# Designing a minibinder against ribosomal protein uL11

The target is eukaryotic large ribosomal subunit protein uL11, possibly a single domain of it: MLLKHNGDLTVDTIIKIARIMRPRSMAKKLEGTVKEILGTAQSVGCTIDGQHPHDIIESIANGEIEIPAQ

The starting minibinder is: PSSNANIRKSIKILLKYLKEALKRILEILEKSEKKGSKIDKDELFNYYKIYRRLFRILKALGKDSDEEGEEELEILVKKNAKIQKKIKKIKKQ

A model of the two together, with the target as the first chain:
């Protein structure tokens, strides 16, 4: 379900959200929390830097996008 | 300072998605209160799952929102307990 351009976030924003959410996340690493938030974005049809969250998740897995340890 | 502006913008975007999920949940719950009505429980639980995830994010981000965003979140916190009770009741049916 894609809504509009208003549903576009940045990777940097996703990382910042992930840092705030870390105490409530069961993930061991920040990257895991980032992927949880990207999964939520995918469910609502929100894009990340104009890309589908699935493409961002793959880029993280391939090492094309690095997520800070903290 | 510019990172705070990005977060406030993101809060507004996420609030829009949350309100849409909530609207759908409330429509389904209102239908369920009519006897003889059949509701799509899978659809309800799917929207509730999305709602819960967005609500957790937004509650955690609430301190970084503007005054309007904080007011909207306070209203949603009050509604959340009632929605939770209704969902639990339907799960037990």
């Amino acid at each position: 379900m894609l809504l509009k351009h208003n549903g576009d976030l940045t990777v940097d924003t996703i990382i910042k959200i992930a840092r705030i959410m870390r105490p409530r996340s069961m993930a061991k690493k920040l990257e895991g929390t980032v992927k949880e938030i990207l999964g939520t974005a995918q469910s609502v049809g929100c894009t990340i830097d104009g890309q589908h969250p699935h493409d961002i998740i793959e880029s993280i897995a391939n090492g094309e996008i690095e997520i800070p340890a903290q | 300072p510019s990172s705070n502006a990005n977060i406030r913008k993101s809060i507004k975007i996420l609030l829009k998605y949350l309100k849409e999920a909530l609207k759908r949940i409330l429509e389904i719950l209102e239908k369920s209160e009519k006897k003889g009505s059949k509701i799509d429980k899978d659809e309800l639980f799917n929207y509730y799952k999305i709602y819960r995830r967005l609500f957790r994010i937004l509650k955690a981000l609430g301190k970084d929102s503007d005054e309007e965003g904080e007011e909207e979140l306070e209203i949603l916190v009050k509604k959340n307990a009632k929605i939770q009770k209704k969902i639990k009741k339907i799960k037990k049916q």

All structures and shifts in binding described here are computed, not measured.

## Leu14 to Phe, Ile57 to Trp

In the starting design, our first baseline, Leu14 on helix 1 grazes target Leu9 and Ile17, and Ile57 on helix 2 rests against target Met21. With both made aromatic, predicted binding goes down. The candidate cannot be placed reliably on the target, perhaps because one or both rings are too bulky.

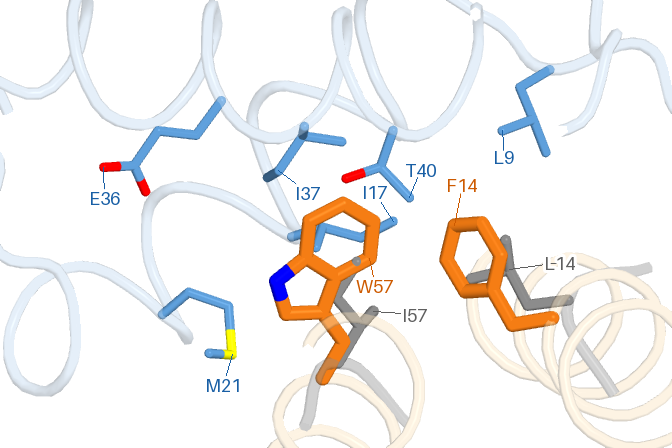
Leu14 to Phe and Ile57 to Trp near target Leu9, Ile17 and Met21, with old side chains gray, new ones orange and target residues blue. Dashes in these pictures mark polar contacts in a single prediction; the text follows the consensus of the predictions, so the two can differ.

## Tyr17 to Leu, Ala60 to Leu

Binder Tyr17, on helix 1, lies against target Leu3, Gly7, Val44 and Cys46, while Ala60 on helix 2 brushes target Ile20 and Met21. These changes are expected to make the binder less potent than the baseline. No dependable complex emerges. Leucine may be too short to replace the ring, too large to replace the alanine, or both.

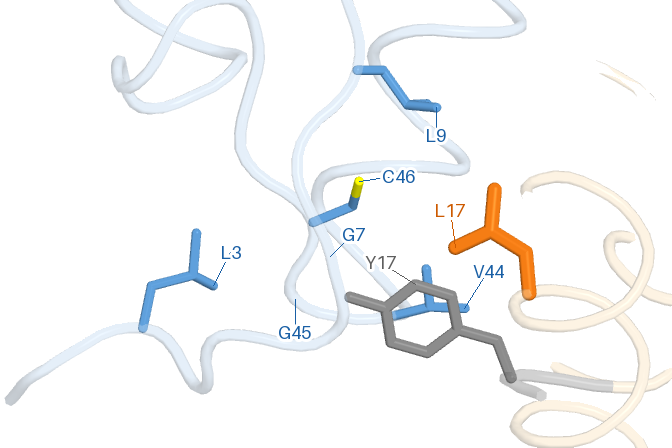
Tyr17 to Leu beside target Leu3, Gly7, Val44 and Cys46.

## Ile13 to His, Arg56 to Asp

Binder Ile13 meets target Leu9, and Arg56 lies along target Met21 and hydrogen-bonds to the backbone of target Arg24. The prediction is a poorer binder than the baseline. Its position is uncertain, but histidine is a more polar partner for leucine, and aspartate has neither arginine's reach nor its donor groups.

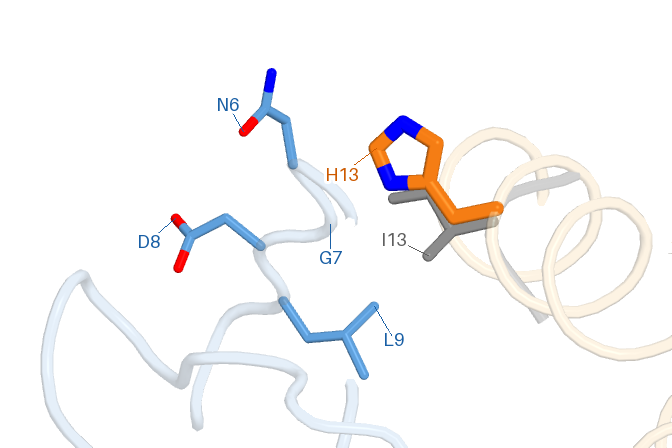
Ile13 to His beside target Asn6 through Leu9.

## Tyr17 to Arg, Leu61 to His

Binder Tyr17 covers the patch around target Leu3 and Val44, and Leu61 sits against target Ile17 and Ile20. Computed binding goes down, again without a trustworthy arrangement. Putting charged or polar groups against these largely nonpolar surfaces probably costs hydration with little in return.

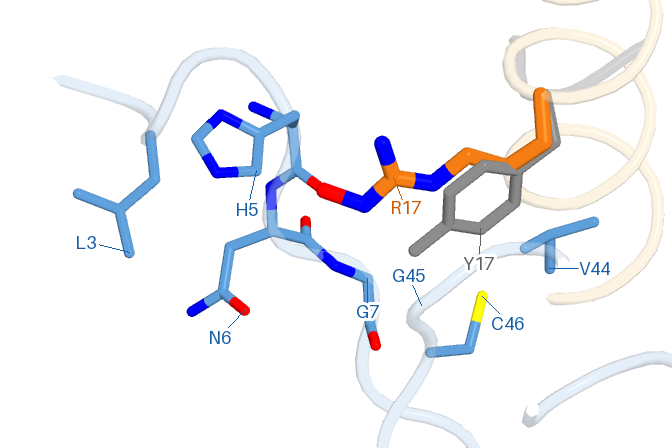
Tyr17 to Arg near target Leu3, Gly7, Val44 and Cys46.

## Lys16 to Gly, Lys88 to Glu

Binder Lys16 only skims target Asn6, and Lys88 on helix 3 has no lasting contact with the target. The pair is predicted to make the binder more potent, and this becomes the baseline. Gly16 lightly touches target His5, while Glu88 stays clear of the interface. These contacts don't explain the gain, though removing a side chain might give the target's loop room.

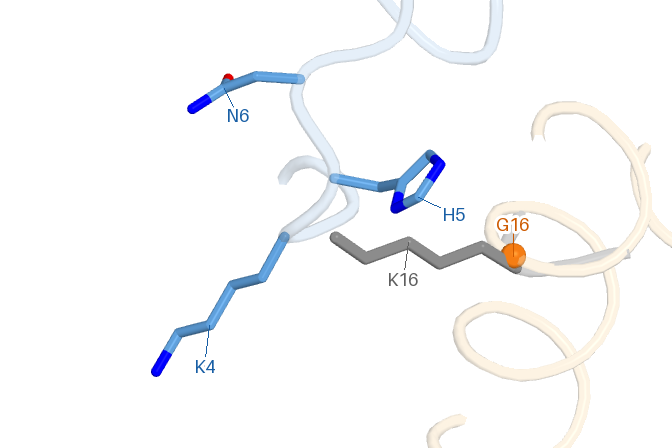
Lys16 to Gly beside target Lys4, His5 and Asn6.

## Asn6 to Gln, Lys63 to Glu

Binder Asn6 just reaches target Thr13, and Lys63 holds on to nothing in the target. The model favors this candidate over the baseline, so both changes carry forward. Gln6 hydrogen-bonds to target Asp12 and Lys16, Glu63 forms a salt bridge with target Arg24, and binder Ile7 picks up target Ile20. The longer amide and the complementary charge could each contribute.

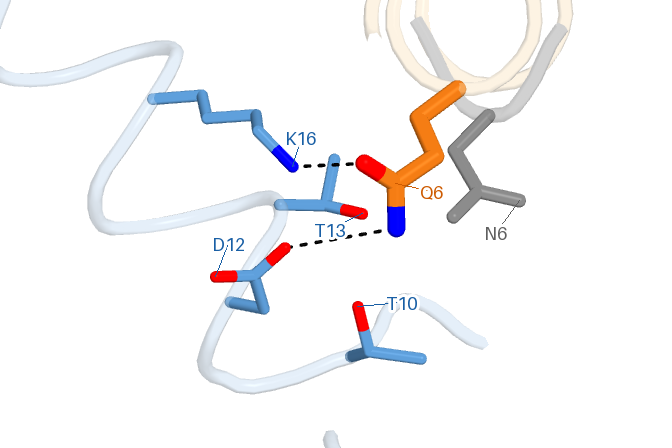
Asn6 to Gln near target Asp12, Thr13 and Lys16.

## Asn46 to Ile, Ala60 to Tyr

On helix 2 of the baseline, Asn46 touches target Met1 and Ala60 touches target Arg24. Predicted binding falls sharply, and no convincing complex forms. A tyrosine where only a methyl group sat could hold the helix away from the target, although Ile46 may share the blame.

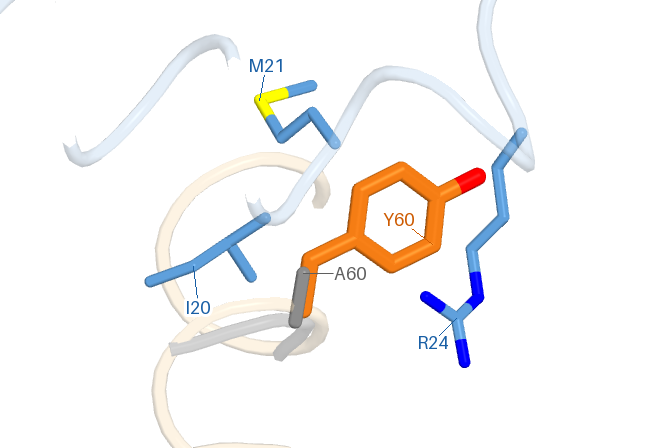
Ala60 to Tyr near target Ile20, Met21 and Arg24.

## Ser3 to Asp, Ser10 to Ala, Glu70 to Lys

Binder Ser3 lies against target Lys16, Ser10 grazes target Leu9, Thr13 and Ile17, and Glu70 on helix 3 is not engaged. Together the changes are expected to raise potency, giving a new baseline.

Asp3 adds a salt bridge to target Lys16, Ala10 keeps the same light contacts, and Lys70 remains unengaged. Binder Gln6 also gains a hydrogen bond to target Thr13, and Ala60 settles against target Met21. The charge pair is a plausible cause, but so is alanine, which favors a helix and suits nonpolar neighbors.

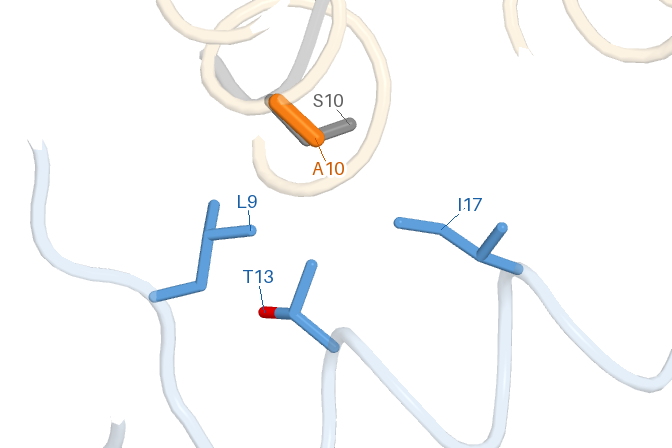
Ser10 to Ala facing target Leu9, Thr13 and Ile17.

## Arg56 to Gly, Lys91 to Arg

Binder Arg56 now lies along target Met21 and pairs with target Glu36, while Lys91 is outside the interface. The candidate is predicted to be a poorer binder than the baseline. Neither new residue engages the target, and the binder loses Arg53's hydrogen bond to target Ser43 and Ala60's contact with target Met21. Helix 2 may be less well seated.

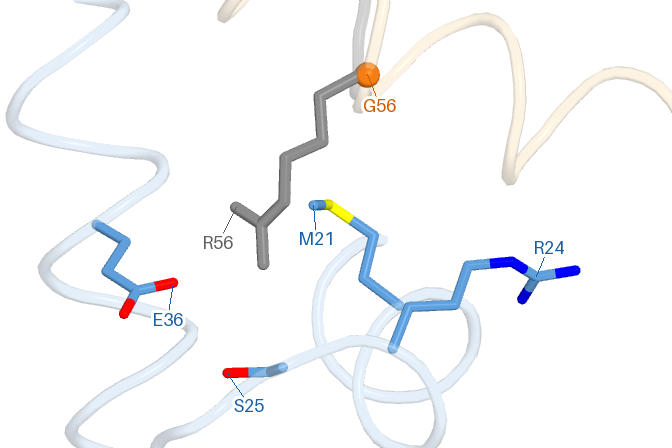
Arg56 to Gly near target Met21, Arg24 and Glu36.

## Tyr17 to Asn, Ala21 to Lys, Leu54 to Glu

Binder Tyr17 by now touches target Leu3, His5, Gly7, Val44 and Cys46, and hydrogen-bonds to the backbone of His5 and Gly7. Binder Ala21 brushes target Leu3, and Leu54 covers target Thr40 and Val44. Computed binding drops steeply.

Asn17 and Glu54 keep only target Val44, and Lys21 skims target Ser43. Binder Ile13 loses its backbone hydrogen bond to target His5, and new contacts from binder Gln6 and Lys9 evidently don't compensate. Losing the ring and putting a charge against valine both look costly.

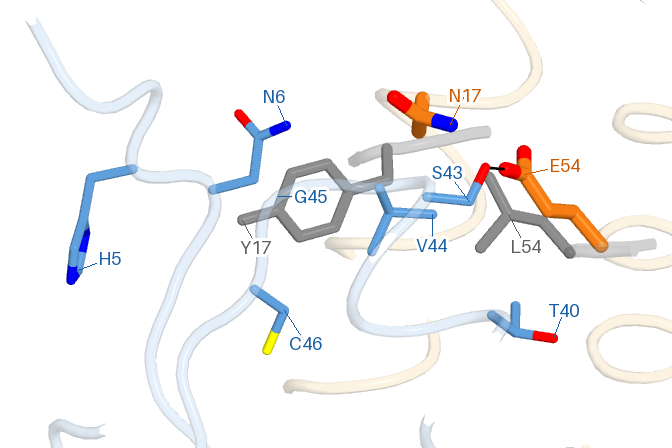
Tyr17 to Asn and Leu54 to Glu near target His5, Thr40, Val44 and Cys46.

## Arg56 to Gly, Glu63 to Asp

Binder Arg56 and Glu63 form salt bridges with target Glu36 and Arg24, respectively. The changes are predicted to leave the binder less potent than the baseline. Both bridges disappear, as do the contacts of binder Arg53 with target Thr40 and binder Ala60 with target Met21. Aspartate retains the charge but seems too short to deliver it.

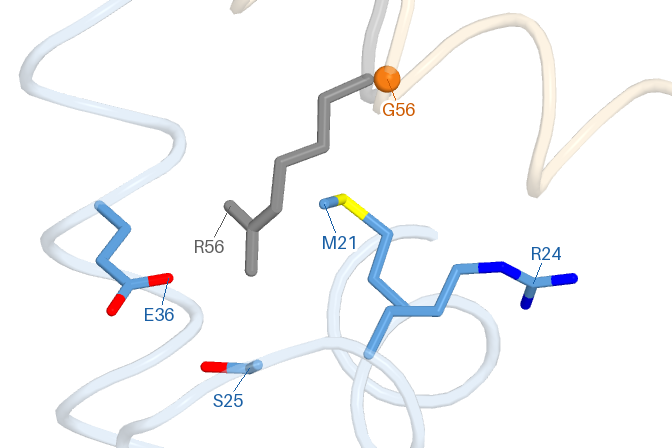
Arg56 to Gly with target Met21, Arg24, Ser25 and Glu36.

## Gln6 to Trp, Ile7 to Val

Binder Gln6 hydrogen-bonds to target Asp12 and Thr13 and touches target Lys16, while Ile7 meets target Lys16 and Ile20. We get a poorer predicted binder. Trp6 spreads over target Thr13, Lys16 and Ile20 without those hydrogen bonds, Val7 falls out of contact, and binder Asp3 loses its salt bridge. The ring appears to be an inadequate substitute for this polar network and the isoleucine's reach.

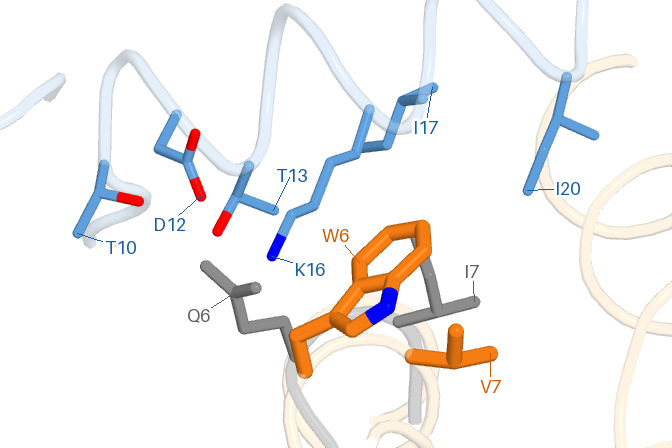
Gln6 to Trp and Ile7 to Val near target Asp12, Thr13, Lys16 and Ile20.

## Ile7 to Leu, Arg53 to Leu, Arg56 to His

Binder Ile7 contacts target Lys16 and Ile20, Arg53 lies on target Thr40 and hydrogen-bonds to target Ser43, and Arg56 spans target Met21 and Glu36. Predicted binding goes far down.

The binder docks differently: Leu7 moves to target Arg24, Leu53 meets target Thr40, Ala41 and Cys46, and His56 only grazes target Thr40. The arginines' polar contacts may have helped fix the original orientation.

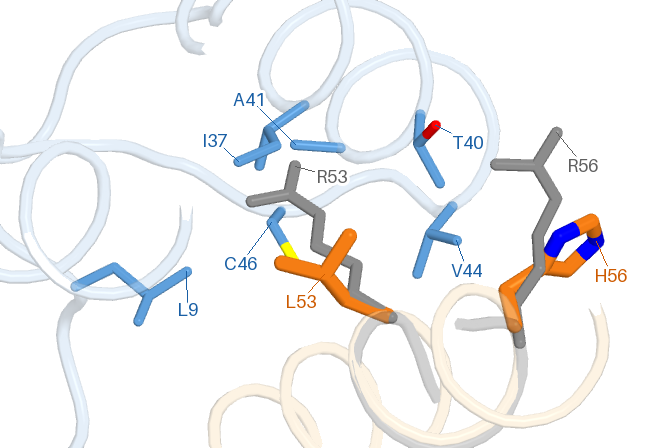
Arg53 to Leu and Arg56 to His near target Thr40, Ala41 and Cys46, with the old binder laid onto the new pose.

## Ile7 to Leu, Asn46 to Ala, Arg56 to Gly

Binder Ile7 touches target Lys16 and Ile20, Asn46 target Met1, and Arg56 target Met21 and Glu36. Expected potency is about equal to that of the baseline, which stays in place.

Leu7 keeps target Ile20, Ala46 and Gly56 disengage, and binder Ile13 loses its hydrogen bond to target His5. The contacts don't explain why these losses are tolerated. Since Gly56 also appears in weaker candidates, the value of Arg56 seems to depend on context.

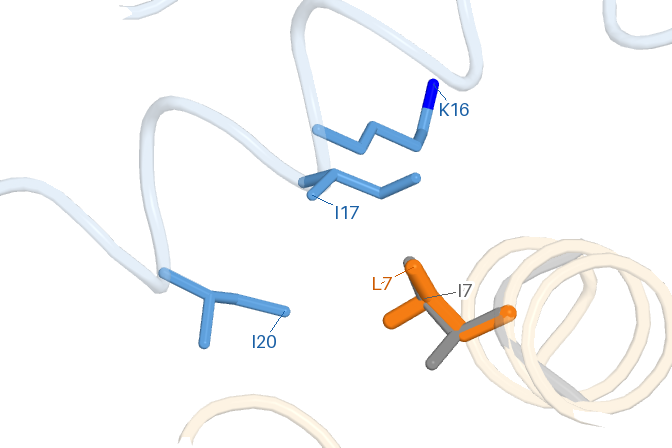
Ile7 to Leu beside target Lys16, Ile17 and Ile20.

## Tyr17 to Gln, Glu63 to Tyr

Binder Tyr17 grips the target's His5 loop and the patch around Val44, and Glu63 pairs with target Arg24. This is predicted to be a much poorer binder than the baseline. Gln17 retains only target Val44, Tyr63 finds no partner, and binder Ile13 loses its hydrogen bond to target His5. Glutamine can form hydrogen bonds, but apparently cannot fill the ring's space, and the lost salt bridge may add to the cost.

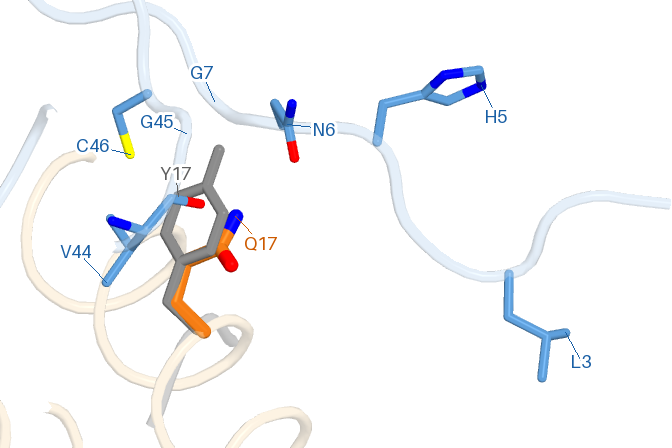
Tyr17 to Gln near target Leu3, His5, Gly7 and Val44.

## Lys12 to His, Ile13 to Thr, Tyr17 to Ser

Binder Lys12 brushes target His5, Ile13 touches target Leu9 and bonds through its backbone to target His5, and Tyr17 links that loop to target Val44 and Cys46. Modelled binding goes down. His12 disengages, Thr13 touches target His5 but leaves Leu9, and Ser17 reaches only target Val44. The smaller polar residues probably leave this nonpolar patch poorly covered.

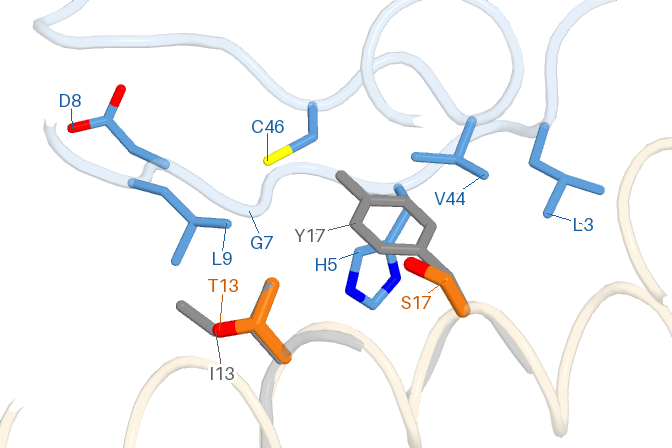
Ile13 to Thr and Tyr17 to Ser near target His5, Leu9 and Val44.

## Gly16 to Ala, Leu61 to Phe

Binder Gly16 is in light contact with target His5, and Leu61 nestles against target Ile17 and Ile20. The pair is expected to make the binder far less potent.

Ala16 presses more closely on target His5, and Phe61 keeps the same partners. Yet binder Gln6 and Ile13 lose hydrogen bonds to target Thr13 and His5, and binder Ile7 leaves target Ile20. Added bulk at either site may be pushing helix 1 out of place.

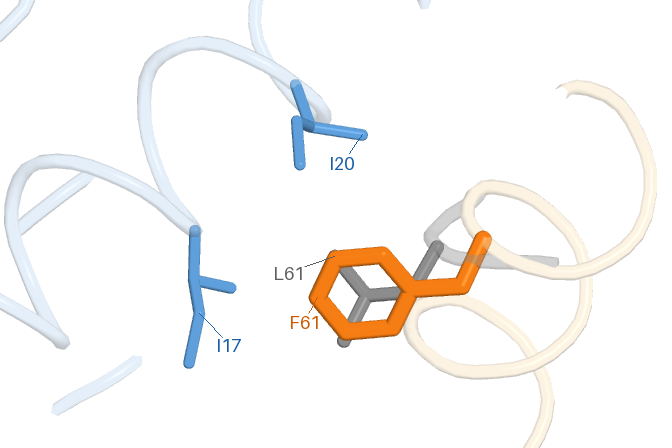
Leu61 to Phe against target Ile17 and Ile20.

## Ile13 to Leu, Ala60 to Leu

Binder Ile13 engages target His5 and Leu9, and Ala60 sits against target Met21. The prediction is a poorer binder than the baseline.

Leu13 touches target Gly7 and Leu9, and the backbone hydrogen bond to target His5 passes to binder Gly16. Leu60 reaches target Met21 and Arg24, but binder Arg56 loses Met21 and binder Tyr17 loses target Gly7. The leucines seem to gain contacts at their neighbors' expense.

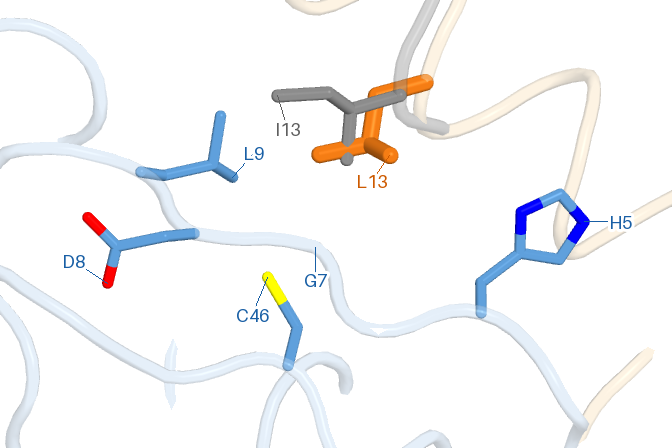
Ile13 to Leu near target His5, Gly7 and Leu9.

## The final design

The best design combines Ser3 to Asp, Asn6 to Gln, Ser10 to Ala, Lys16 to Gly, Lys63 to Glu, Glu70 to Lys and Lys88 to Glu. It has a confidently modelled interface and is predicted to bind far better than the start.

Its sequence is: PSDNAQIRKAIKILLGYLKEALKRILEILEKSEKKGSKIDKDELFNYYKIYRRLFRILKALGEDSDEEGKEELEILVKKNAKIQKKIEKIKKQ

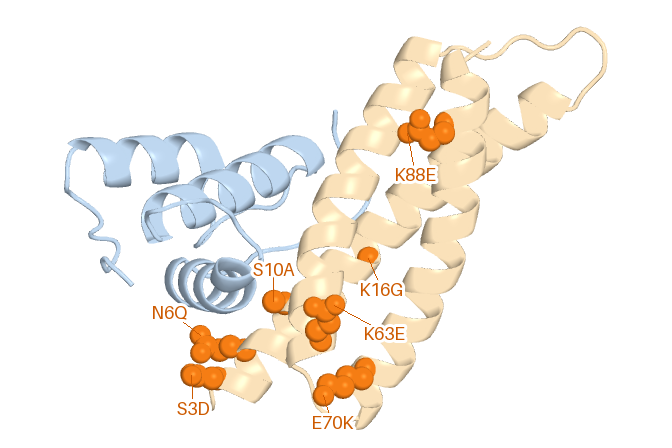
The final complex, with the target pale blue, the binder pale orange and side chains that differ from the start as orange spheres.

## What this target wants

The predictions favor a close-fitting nonpolar core on helices 1 and 2. Binder Tyr17 appears central, covering target Leu3, Val44 and Cys46 while hydrogen-bonding to the loop backbone, and every candidate replacing it scores as a weaker predicted binder. Aliphatic side chains supply the rest: binder Ile13 against target Leu9, Leu54 against Thr40 and Val44, Ile57 against Met21, and Ile7 and Leu61 against Ile20.

Around that core, the models favor polar groups with enough reach: binder Asp3 for target Lys16, Gln6 for Asp12 and Thr13, Arg53 for Ser43, and Glu63 for Arg24. Binder Arg56 pairs with target Glu36 but is sometimes dispensable.

Because the changes come in groups, individual assignments remain inferences. On balance, the predictions favor keeping binder positions 16 and 60 small, and avoiding polar substitutions in the core, new aromatic rings at the interface and shortened side chains that must reach a partner.